Designing a minibinder for a GNAT family N-acetyltransferase from Bacillota

Target sequence: MKIRLFEENDIKPIYELLKNELGYEVDYSLFVLRVEEMIKNNYLINVACIENKVVGFIGIEVSYVFELPKQIMRVNALAVDKNYQNKGIGKHLIQEVEKYAKTNNMAAITLNSGISRKTAHIFYEKQGYSKKGYSFIKYLK

Starting binder sequence: SKNFKKMNRKEVFEELKQLLREVFEEQGIKDPKLFEEVLKKVEKKLGGVDPDKFKSEKDLLFFLYDVAEPYGVMDVNHIN

Structure prediction before any mutation:
């Protein structure tokens, strides 16, 4: 298994992972434009590959916040192909971005996970993450 | 700070079984043979553990994670 920065040819495999593993409903052409904007705006994407197949990815962004003295990393998505789930791919993906955050002297790594995503909550708590509060959303139309 | 009722081994097993059912539902896994296989492993591993160590739902979930993760049913998928 190899973890590397995403390349343009990975956009389609990542889209398929989002659809198949997370029920992502955004149209492909809009997704491509979204990824292009993400990369322009301090997003980083790593992929996990087995025999040149993309079997997982993690998307993160780096920013400043008012409450901490250094940059933080926000994990925005993590998905692993269901046919490769017994290989610790999700753990390796998160550990690689944690290493990157430590190497760059970031203050924290943050994420949101839905209230009903019990498996994800366990996974992150096993990796040393703590629940800190609620996330609130208001959809604008 | 919630009261977590002290449980005997049978009660711990039933809680772990229910949590495993919830994990399968959340992950969309419809495989009764895999469920029973994982559950048998949970029961076997529980037999070597003092039930008094389970003092919170977190203790149950961590135990379940350690037993079930090798079967690929505890992997993470999330989007913010």
């Amino acid at each position: 298994m190899k973890i590397r920065l995403f390349e343009e040819n990975d956009i389609k495999p990542i889209y398929e992972l989002l659809k198949n593993e997370l029920g992502y409903e955004v149209d492909y052409s809009l997704f491509v434009l979204r990824v292009e904007e993400m990369i322009k705006n301090n997003y980083l994407i790593n992929v996990a590959c087995i025999e040149n197949k993309v079997v997982g990815f993690i998307g993160i962004e780096v920013s400043y916040v008012f409450e901490l003295p250094k940059q933080i990393m926000r994990v925005n998505a993590l998905a692993v192909d269901k046919n490769y789930q017994n290989k610790g791919i999700g753990k390796h993906l998160i550990q690689e971005v944690e290493k990157y955050a430590k190497t760059n002297n970031m203050a924290a790594i943050t994420l949101n996970s839905g209230i009903s995503r019990k498996t994800a909550h366990i996974f992150y708590e096993k990796q040393g993450y703590s629940k800190k509060g609620y996330s609130f959303i208001k959809y604008l139309k | 700070s919630k009261n977590f009722k002290k449980m005997n081994r049978k009660e711990v097993f039933e809680e772990l079984k229910q949590l495993l059912r919830e994990v399968f539902e959340e992950q969309g896994i419809k495989d009764p043979k895999l469920f029973e296989e994982v559950l048998k492993k949970v029961e076997k591993k529980l037999g070597g553990v003092d039930p008094d160590k389970f003092k919170s739902e977190k203790d149950l979930l961590f135990f379940l994670y350690d037993v079930a993760e090798p079967y690929g049913v505890m992997d993470v998928n999330h989007i913010n």

All structures and binding effects described here are computed rather than measured, so however plausible, they remain predictions.

1. The first mutant carries p.Asp66Tyr, p.Pro70Gln and p.Asn80Gly. In the starting binder, the initial incumbent, Asp66 forms a salt bridge with target Lys126, Pro70 has no steady partner, and terminal Asn80 hydrogen-bonds to target Val75, Asn76 and Asn112. How would you describe the impact on binding? Result: Negative, the prediction says. No reliable bound arrangement emerges. Losing the salt bridge or the asparagine's hydrogen bonds could be responsible, but the effects cannot be separated.

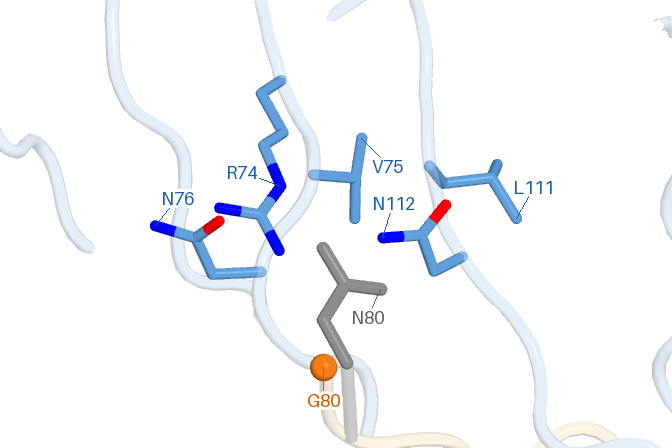
The p.Asn80Gly site, with the old side chain gray, the new residue orange, and target residues including Val75, Asn76 and Asn112 blue. Each close-up shows one of several predicted models, with close polar atoms joined by dashes; only those that persist from model to model count as bonds in the text.

2. Binder Glu22 pairs with target Lys118, while in the binder's C-terminal loop Gly72 grazes target Gln85 and Asn86, and Met74 rests against target Thr119. If p.Glu22Trp, p.Gly72His and p.Met74Ser went in, would the complex be more or less stable? Result: Much less stable, as modelled. The binder cannot be placed with confidence. Giving up both a charge pair and a nonpolar contact is one possible cause.

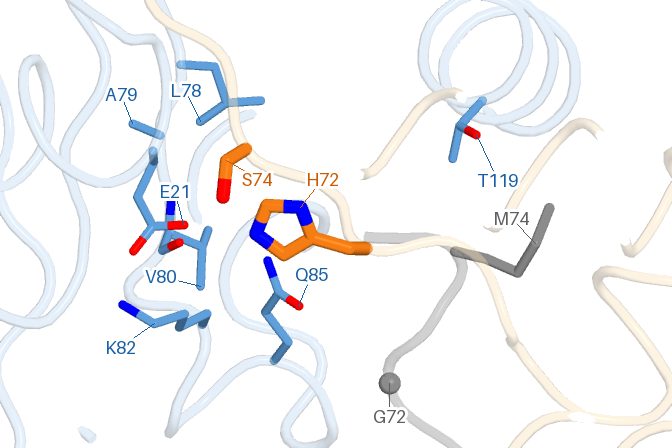
Replacements p.Met74Ser and p.Gly72His, overlaid on the earlier pose, with target Leu78, Val80, Gln85 and Thr119.

3. This mutant combines p.Gln27Asp, p.Gly72Ser and p.His78Asn. Binder Gln27, in the first helix, leans on target Thr119, and binder Gly72 makes only glancing contact. Binder His78 lies against target Ala77 and Tyr124, hydrogen-bonding to that tyrosine and to the target's Leu78 backbone. Is the combination an upgrade? Result: No, a large predicted downgrade. With no dependable pose, the cause is uncertain, though asparagine may be a poor substitute for the histidine ring.

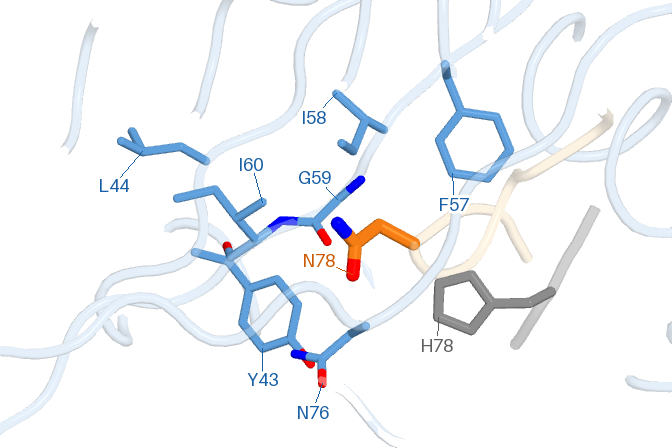
Replacement p.His78Asn, overlaid on the earlier pose, with target Tyr43, Phe57, Ile60 and Asn76.

4. Replacements p.Gly72Thr and p.Asn80Leu alter the binder's lightly engaged Gly72 and its Asn80, which bonds to target Val75, Asn76 and Asn112. Does this mutant outperform the incumbent at binding? Result: No, it is predicted to underperform badly. Its position on the target is unresolved. Leucine cannot make an amide's side-chain hydrogen bonds, but the branched threonine might also disturb the loop.

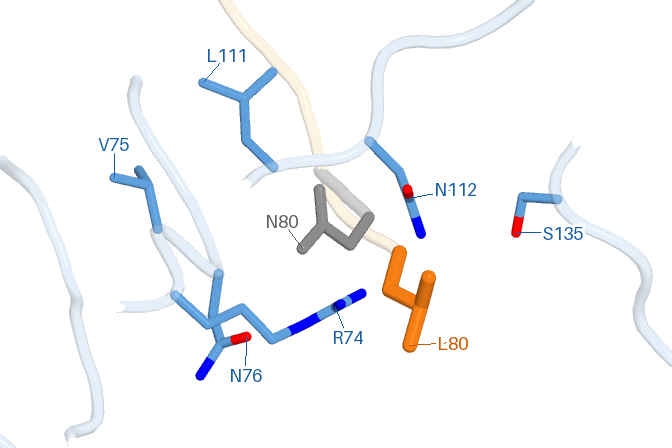
Replacement p.Asn80Leu beside target Arg74, Val75, Asn76 and Asn112.

5. Binder Leu61, in the third helix, sits against target Lys118 and Ile122, and binder Met74 touches target Thr119. How would you describe the impact of p.Leu61Glu with p.Met74Gln on binding? Result: Negative, by prediction, so the starting design remains the incumbent. No trustworthy pose is found. Both replacements put polar groups where nonpolar side chains covered a target helix, which probably suits that surface poorly.

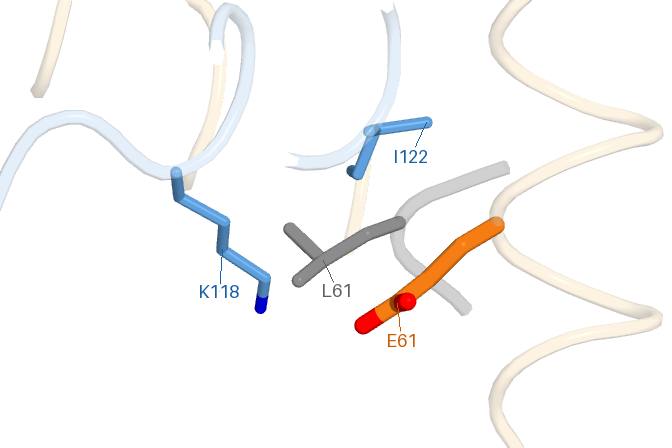
Replacement p.Leu61Glu facing target Lys118 and Ile122.

6. In the binder's loop, Gly72 skims target Gln85 and Asn86, Asn77 touches target Leu22 and hydrogen-bonds to target Val80 and Arg117, and Ile79 contacts target Leu22, Tyr24 and Ala77. With p.Gly72His, p.Asn77Ser and p.Ile79Met, would the complex be more or less stable? Result: More stable in the model, and this mutant becomes the incumbent. His72 lies along target Asn86, Lys87 and Gly88, its backbone bonding to Asn86. Ser77 and Met79 pair backbone to backbone with target Val80 and Leu78, respectively, and Met79 nestles against target Val75, Leu78 and Leu111. Binder Tyr65 also gains a hydrogen bond to target Gln127, and binder Glu69 a salt bridge to target Lys91. The loop seems to settle better along the target strand, though no single replacement can take the credit.

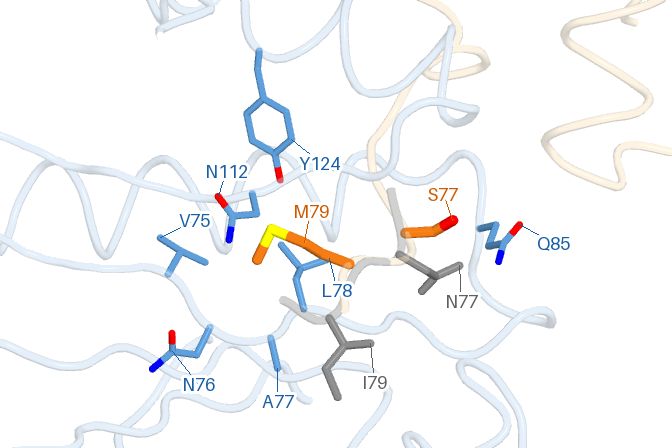
Replacements p.Ile79Met and p.Asn77Ser with target Val75, Ala77, Leu78 and Gln85.

7. Binder Met74 now touches target Thr119 and Ile122, while binder Val76 sits among target Leu78, Gly90, Ala120, Phe123 and Tyr124. Is p.Met74Phe with p.Val76Pro an upgrade? Result: Yes, a predicted upgrade, and both are carried forward. Phe74 keeps the methionine's partners, and Pro76 retains target Leu78, Phe123 and Tyr124. The contacts alone do not explain the gain. An aromatic ring may cover the helix better, or proline may stiffen the loop in a useful shape.

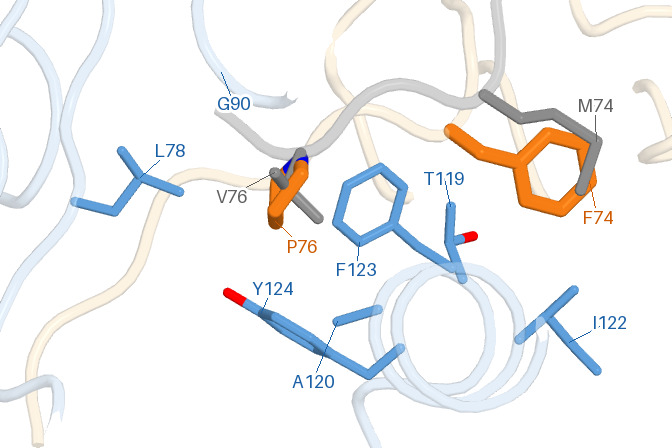
Replacements p.Val76Pro and p.Met74Phe among target Leu78, Thr119, Ile122, Phe123 and Tyr124.

8. Replacement p.Leu61Gly removes the binder side chain that rests on target Lys118 and Ile122. Does this mutant outperform the incumbent at binding? Result: No, it is expected to underperform. Gly61 scarcely reaches target Ile122, and binder Phe62 loses that residue too, although binder Leu19 now meets it. The likely cost is lost hydrophobic packing, perhaps compounded by glycine's tendency to loosen a helix.

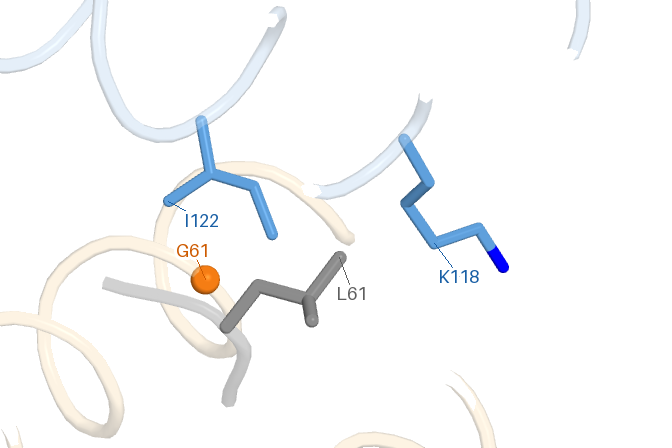
Replacement p.Leu61Gly opposite target Lys118 and Ile122.

9. Binder Asp75, in the loop, lies against target Gly88 and hydrogen-bonds to the backbone of target Lys91. How would you describe the impact of p.Asp75Tyr on binding? Result: Negative, as computed. Tyr75 touches target Gln85 instead, and the Lys91 bond disappears. A small carboxylate suits the exposed backbone NH groups at the start of a helix, such as the target helix beginning at Ile89, and a bulky neutral ring probably cannot fill that role.

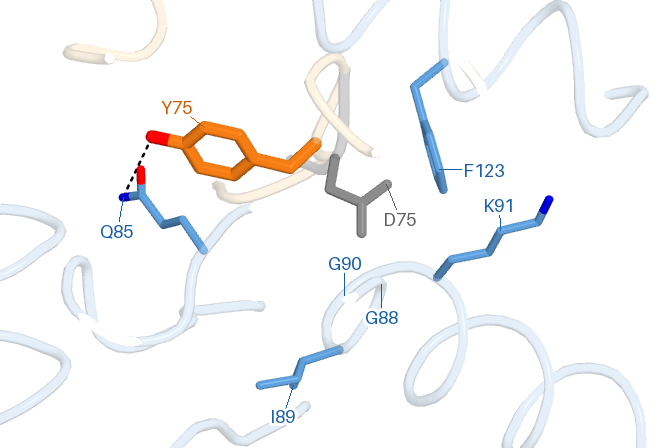
Replacement p.Asp75Tyr near target Gln85, Gly88, Ile89, Gly90 and Lys91.

10. Binder Gln27 touches target Thr119 and bonds through its backbone to target Gln85. If p.Gln27Asn went in, would the complex be more or less stable? Result: More stable, by prediction, making this the new incumbent. Asn27 hydrogen-bonds to target Thr119, and its backbone now bonds to target Asn86. Binder Ile29 also reaches that asparagine, and binder Asp75 gains bonds to the target backbone at Gly88 and Ile89, although some other loop contacts lapse. The shorter amide may let neighboring parts of the binder seat more closely.

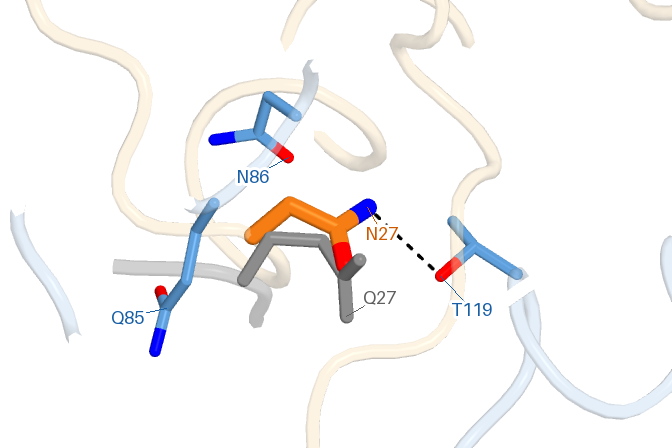
Replacement p.Gln27Asn with target Gln85, Asn86 and Thr119.

11. Replacements p.His72Gly, p.Phe74Met and p.Pro76Val restore starting residues in the binder's loop. His72 currently covers target Asn86 through Gly88, Phe74 meets target Thr119 and Ile122, and Pro76 meets target Leu78, Gly90 and Phe123. Is this an upgrade? Result: No, a steep downgrade in predicted binding. Gly72 and Met74 hardly engage the target, and Val76 shifts to target Thr119, Ala120 and Phe123. Binder Asn27 and Ile29 both lose target Asn86. The combined reversal appears to unseat the loop, with each replacement's share unclear.

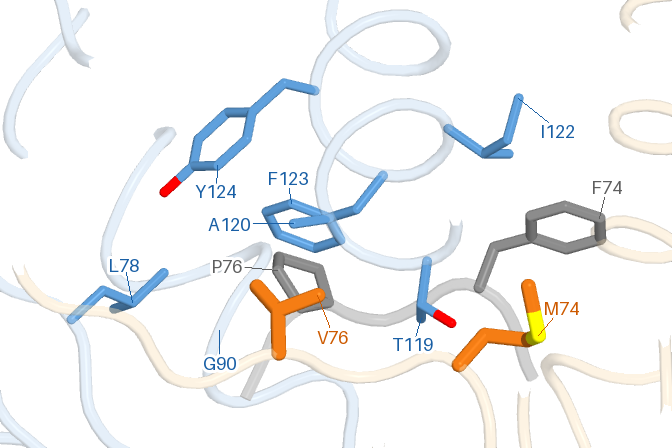
Replacements p.Pro76Val and p.Phe74Met among target Leu78, Thr119, Ala120, Ile122 and Phe123.

12. Binder Asn27 bonds to target Asn86 and Thr119, while binder Tyr65 spreads over target Ile122, Phe123 and Lys126 and hydrogen-bonds to target Gln127. Does a mutant with p.Asn27Tyr and p.Tyr65Glu outperform the incumbent at binding? Result: No, it falls far short in the model. Glu65 forms a salt bridge with target Lys126 but gives up target Phe123 and Gln127. Tyr27 keeps a bond to target Thr119 but loses target Asn86, and neighboring binder Glu26 loses its salt bridge with target Arg117. The new charge pair apparently cannot repay the combined losses.

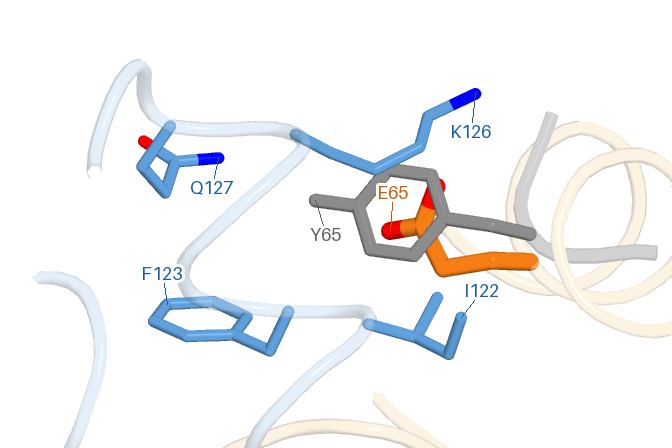
Replacement p.Tyr65Glu beside target Ile122, Phe123, Lys126 and Gln127.

13. Binder Pro70, late in the third helix, has no lasting contact with the target. How would you describe the impact of p.Pro70Lys on binding? Result: Negligible, according to the prediction, and the incumbent stays. Lys70 finds no steady partner either, which probably explains why such different chemistry matters so little.

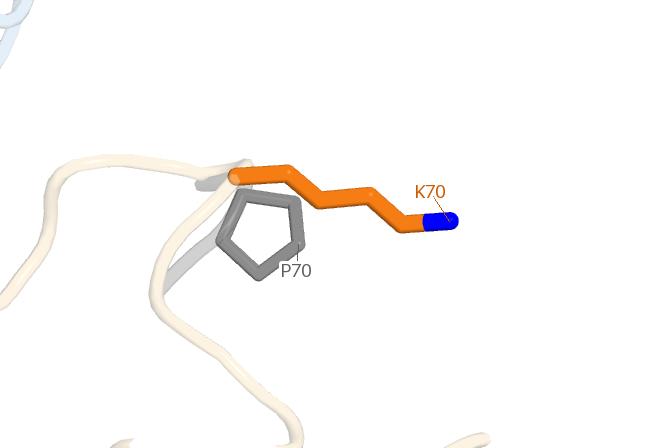
Replacement p.Pro70Lys, with no target residue near enough to draw.

14. Binder His72 rests along the target loop formed by Asn86, Lys87 and Gly88. If p.His72Gly alone went in, would the complex be more or less stable? Result: Far less stable, as computed. Gly72 only brushes target Gln85 and Asn86. Binder Asn27 and Ile29 let go of target Asn86, and binder Asp75 loses its bond to target Gly88. This isolates the histidine's importance and suggests that it also holds nearby contacts in place.

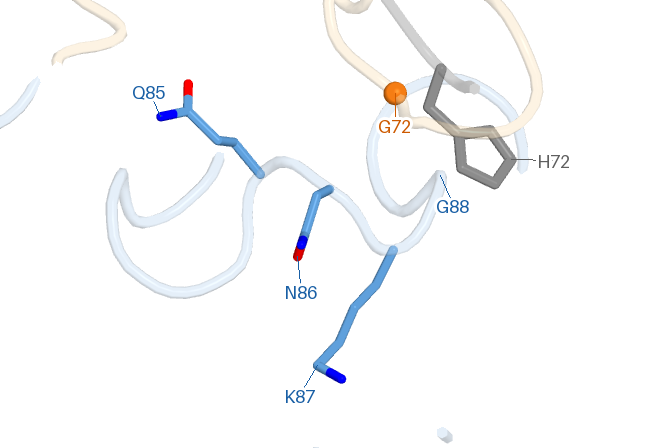
Replacement p.His72Gly alongside target Gln85, Asn86, Lys87 and Gly88.

15. In the binder's third helix, Phe62 presses against target Ile122, Glu125 and Lys126, while Tyr71 just reaches target Asn86. Is p.Phe62Ile with p.Tyr71Trp an upgrade? Result: No, it is modelled as a major downgrade. No convincing bound pose remains to show why. Isoleucine may cover the target helix less well than a flat ring, or tryptophan may crowd its surroundings.

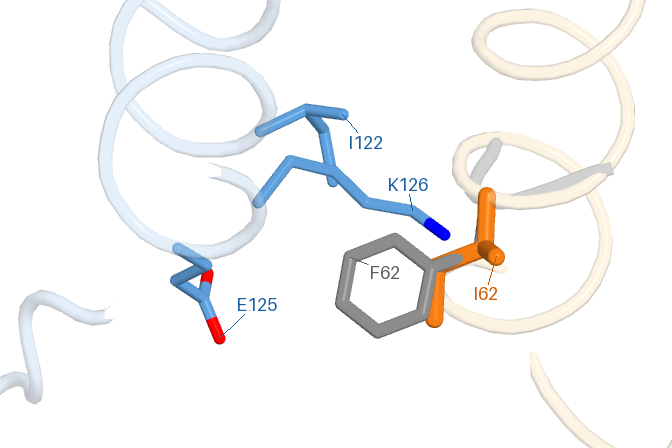
Replacement p.Phe62Ile, overlaid on the earlier pose, with target Ile122, Glu125 and Lys126.

16. This mutant carries p.Asn27His, p.Glu69Tyr and p.Ser77Trp. In the binder, Asn27 bonds to target Asn86 and Thr119, Glu69 pairs with target Lys91, and Ser77 touches target Gln85 while sharing a backbone bond with target Val80. Does it outperform the incumbent at binding? Result: No, it underperforms in the prediction. His27 still bonds to both partners, and Trp77 adds packing against target Val80 and Arg117. However, Tyr69 only grazes target Lys91, and binder Glu26 loses its salt bridge with target Arg117. The lost charge pairs may outweigh the added packing.

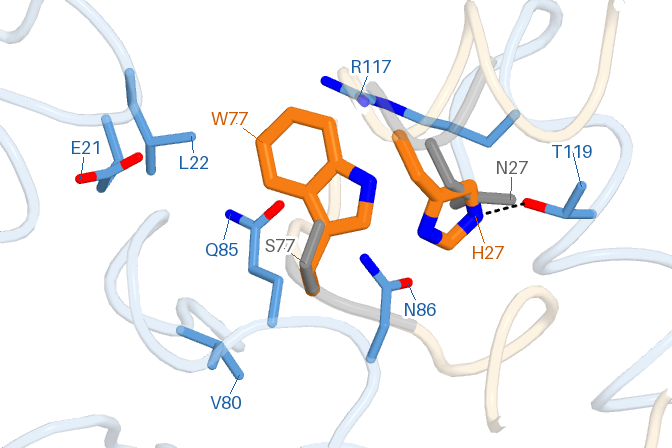
Replacements p.Ser77Trp and p.Asn27His with target Val80, Gln85, Asn86, Arg117 and Thr119.

The best design overall is mutant 10, predicted to bind far better than the start, with a confidently modelled interface. It carries p.Gln27Asn, p.Gly72His, p.Met74Phe, p.Val76Pro, p.Asn77Ser and p.Ile79Met.

Final binder sequence: SKNFKKMNRKEVFEELKQLLREVFEENGIKDPKLFEEVLKKVEKKLGGVDPDKFKSEKDLLFFLYDVAEPYHVFDPSHMN

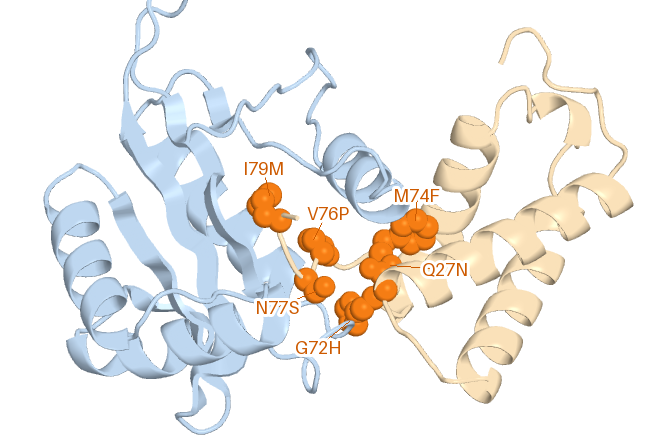
The whole final complex, with the target pale blue, the binder pale orange, and side chains that differ from the start as orange spheres.

The predictions favor a binder that covers the target helix from Lys118 to Gln127 with nonpolar and aromatic side chains, here Leu61, Phe62, Tyr65 and Phe74. Complementary charges surround this patch: binder Glu22 and Glu57 meet target Lys118, Glu26 meets target Arg117, Lys58 target Glu125, Asp66 target Lys126, and Glu69 target Lys91.

Single replacements give the clearest support for leucine at binder position 61, a short amide at 27, histidine at 72 against the target's Asn86 to Gly88 loop, and aspartate at 75 against the backbone just beyond it. Binder Pro76 near target Phe123, and Ser77 and Met79 along the target strand, are favored as parts of combinations, as is Phe74. Position 70 tolerates lysine.

The predictions argue against glycine at binder positions 61 and 72 and a bulky ring at 75. Less directly, they discourage removing the aromatic rings at 62 and 65, making position 74 polar, or trading salt bridges for bulk.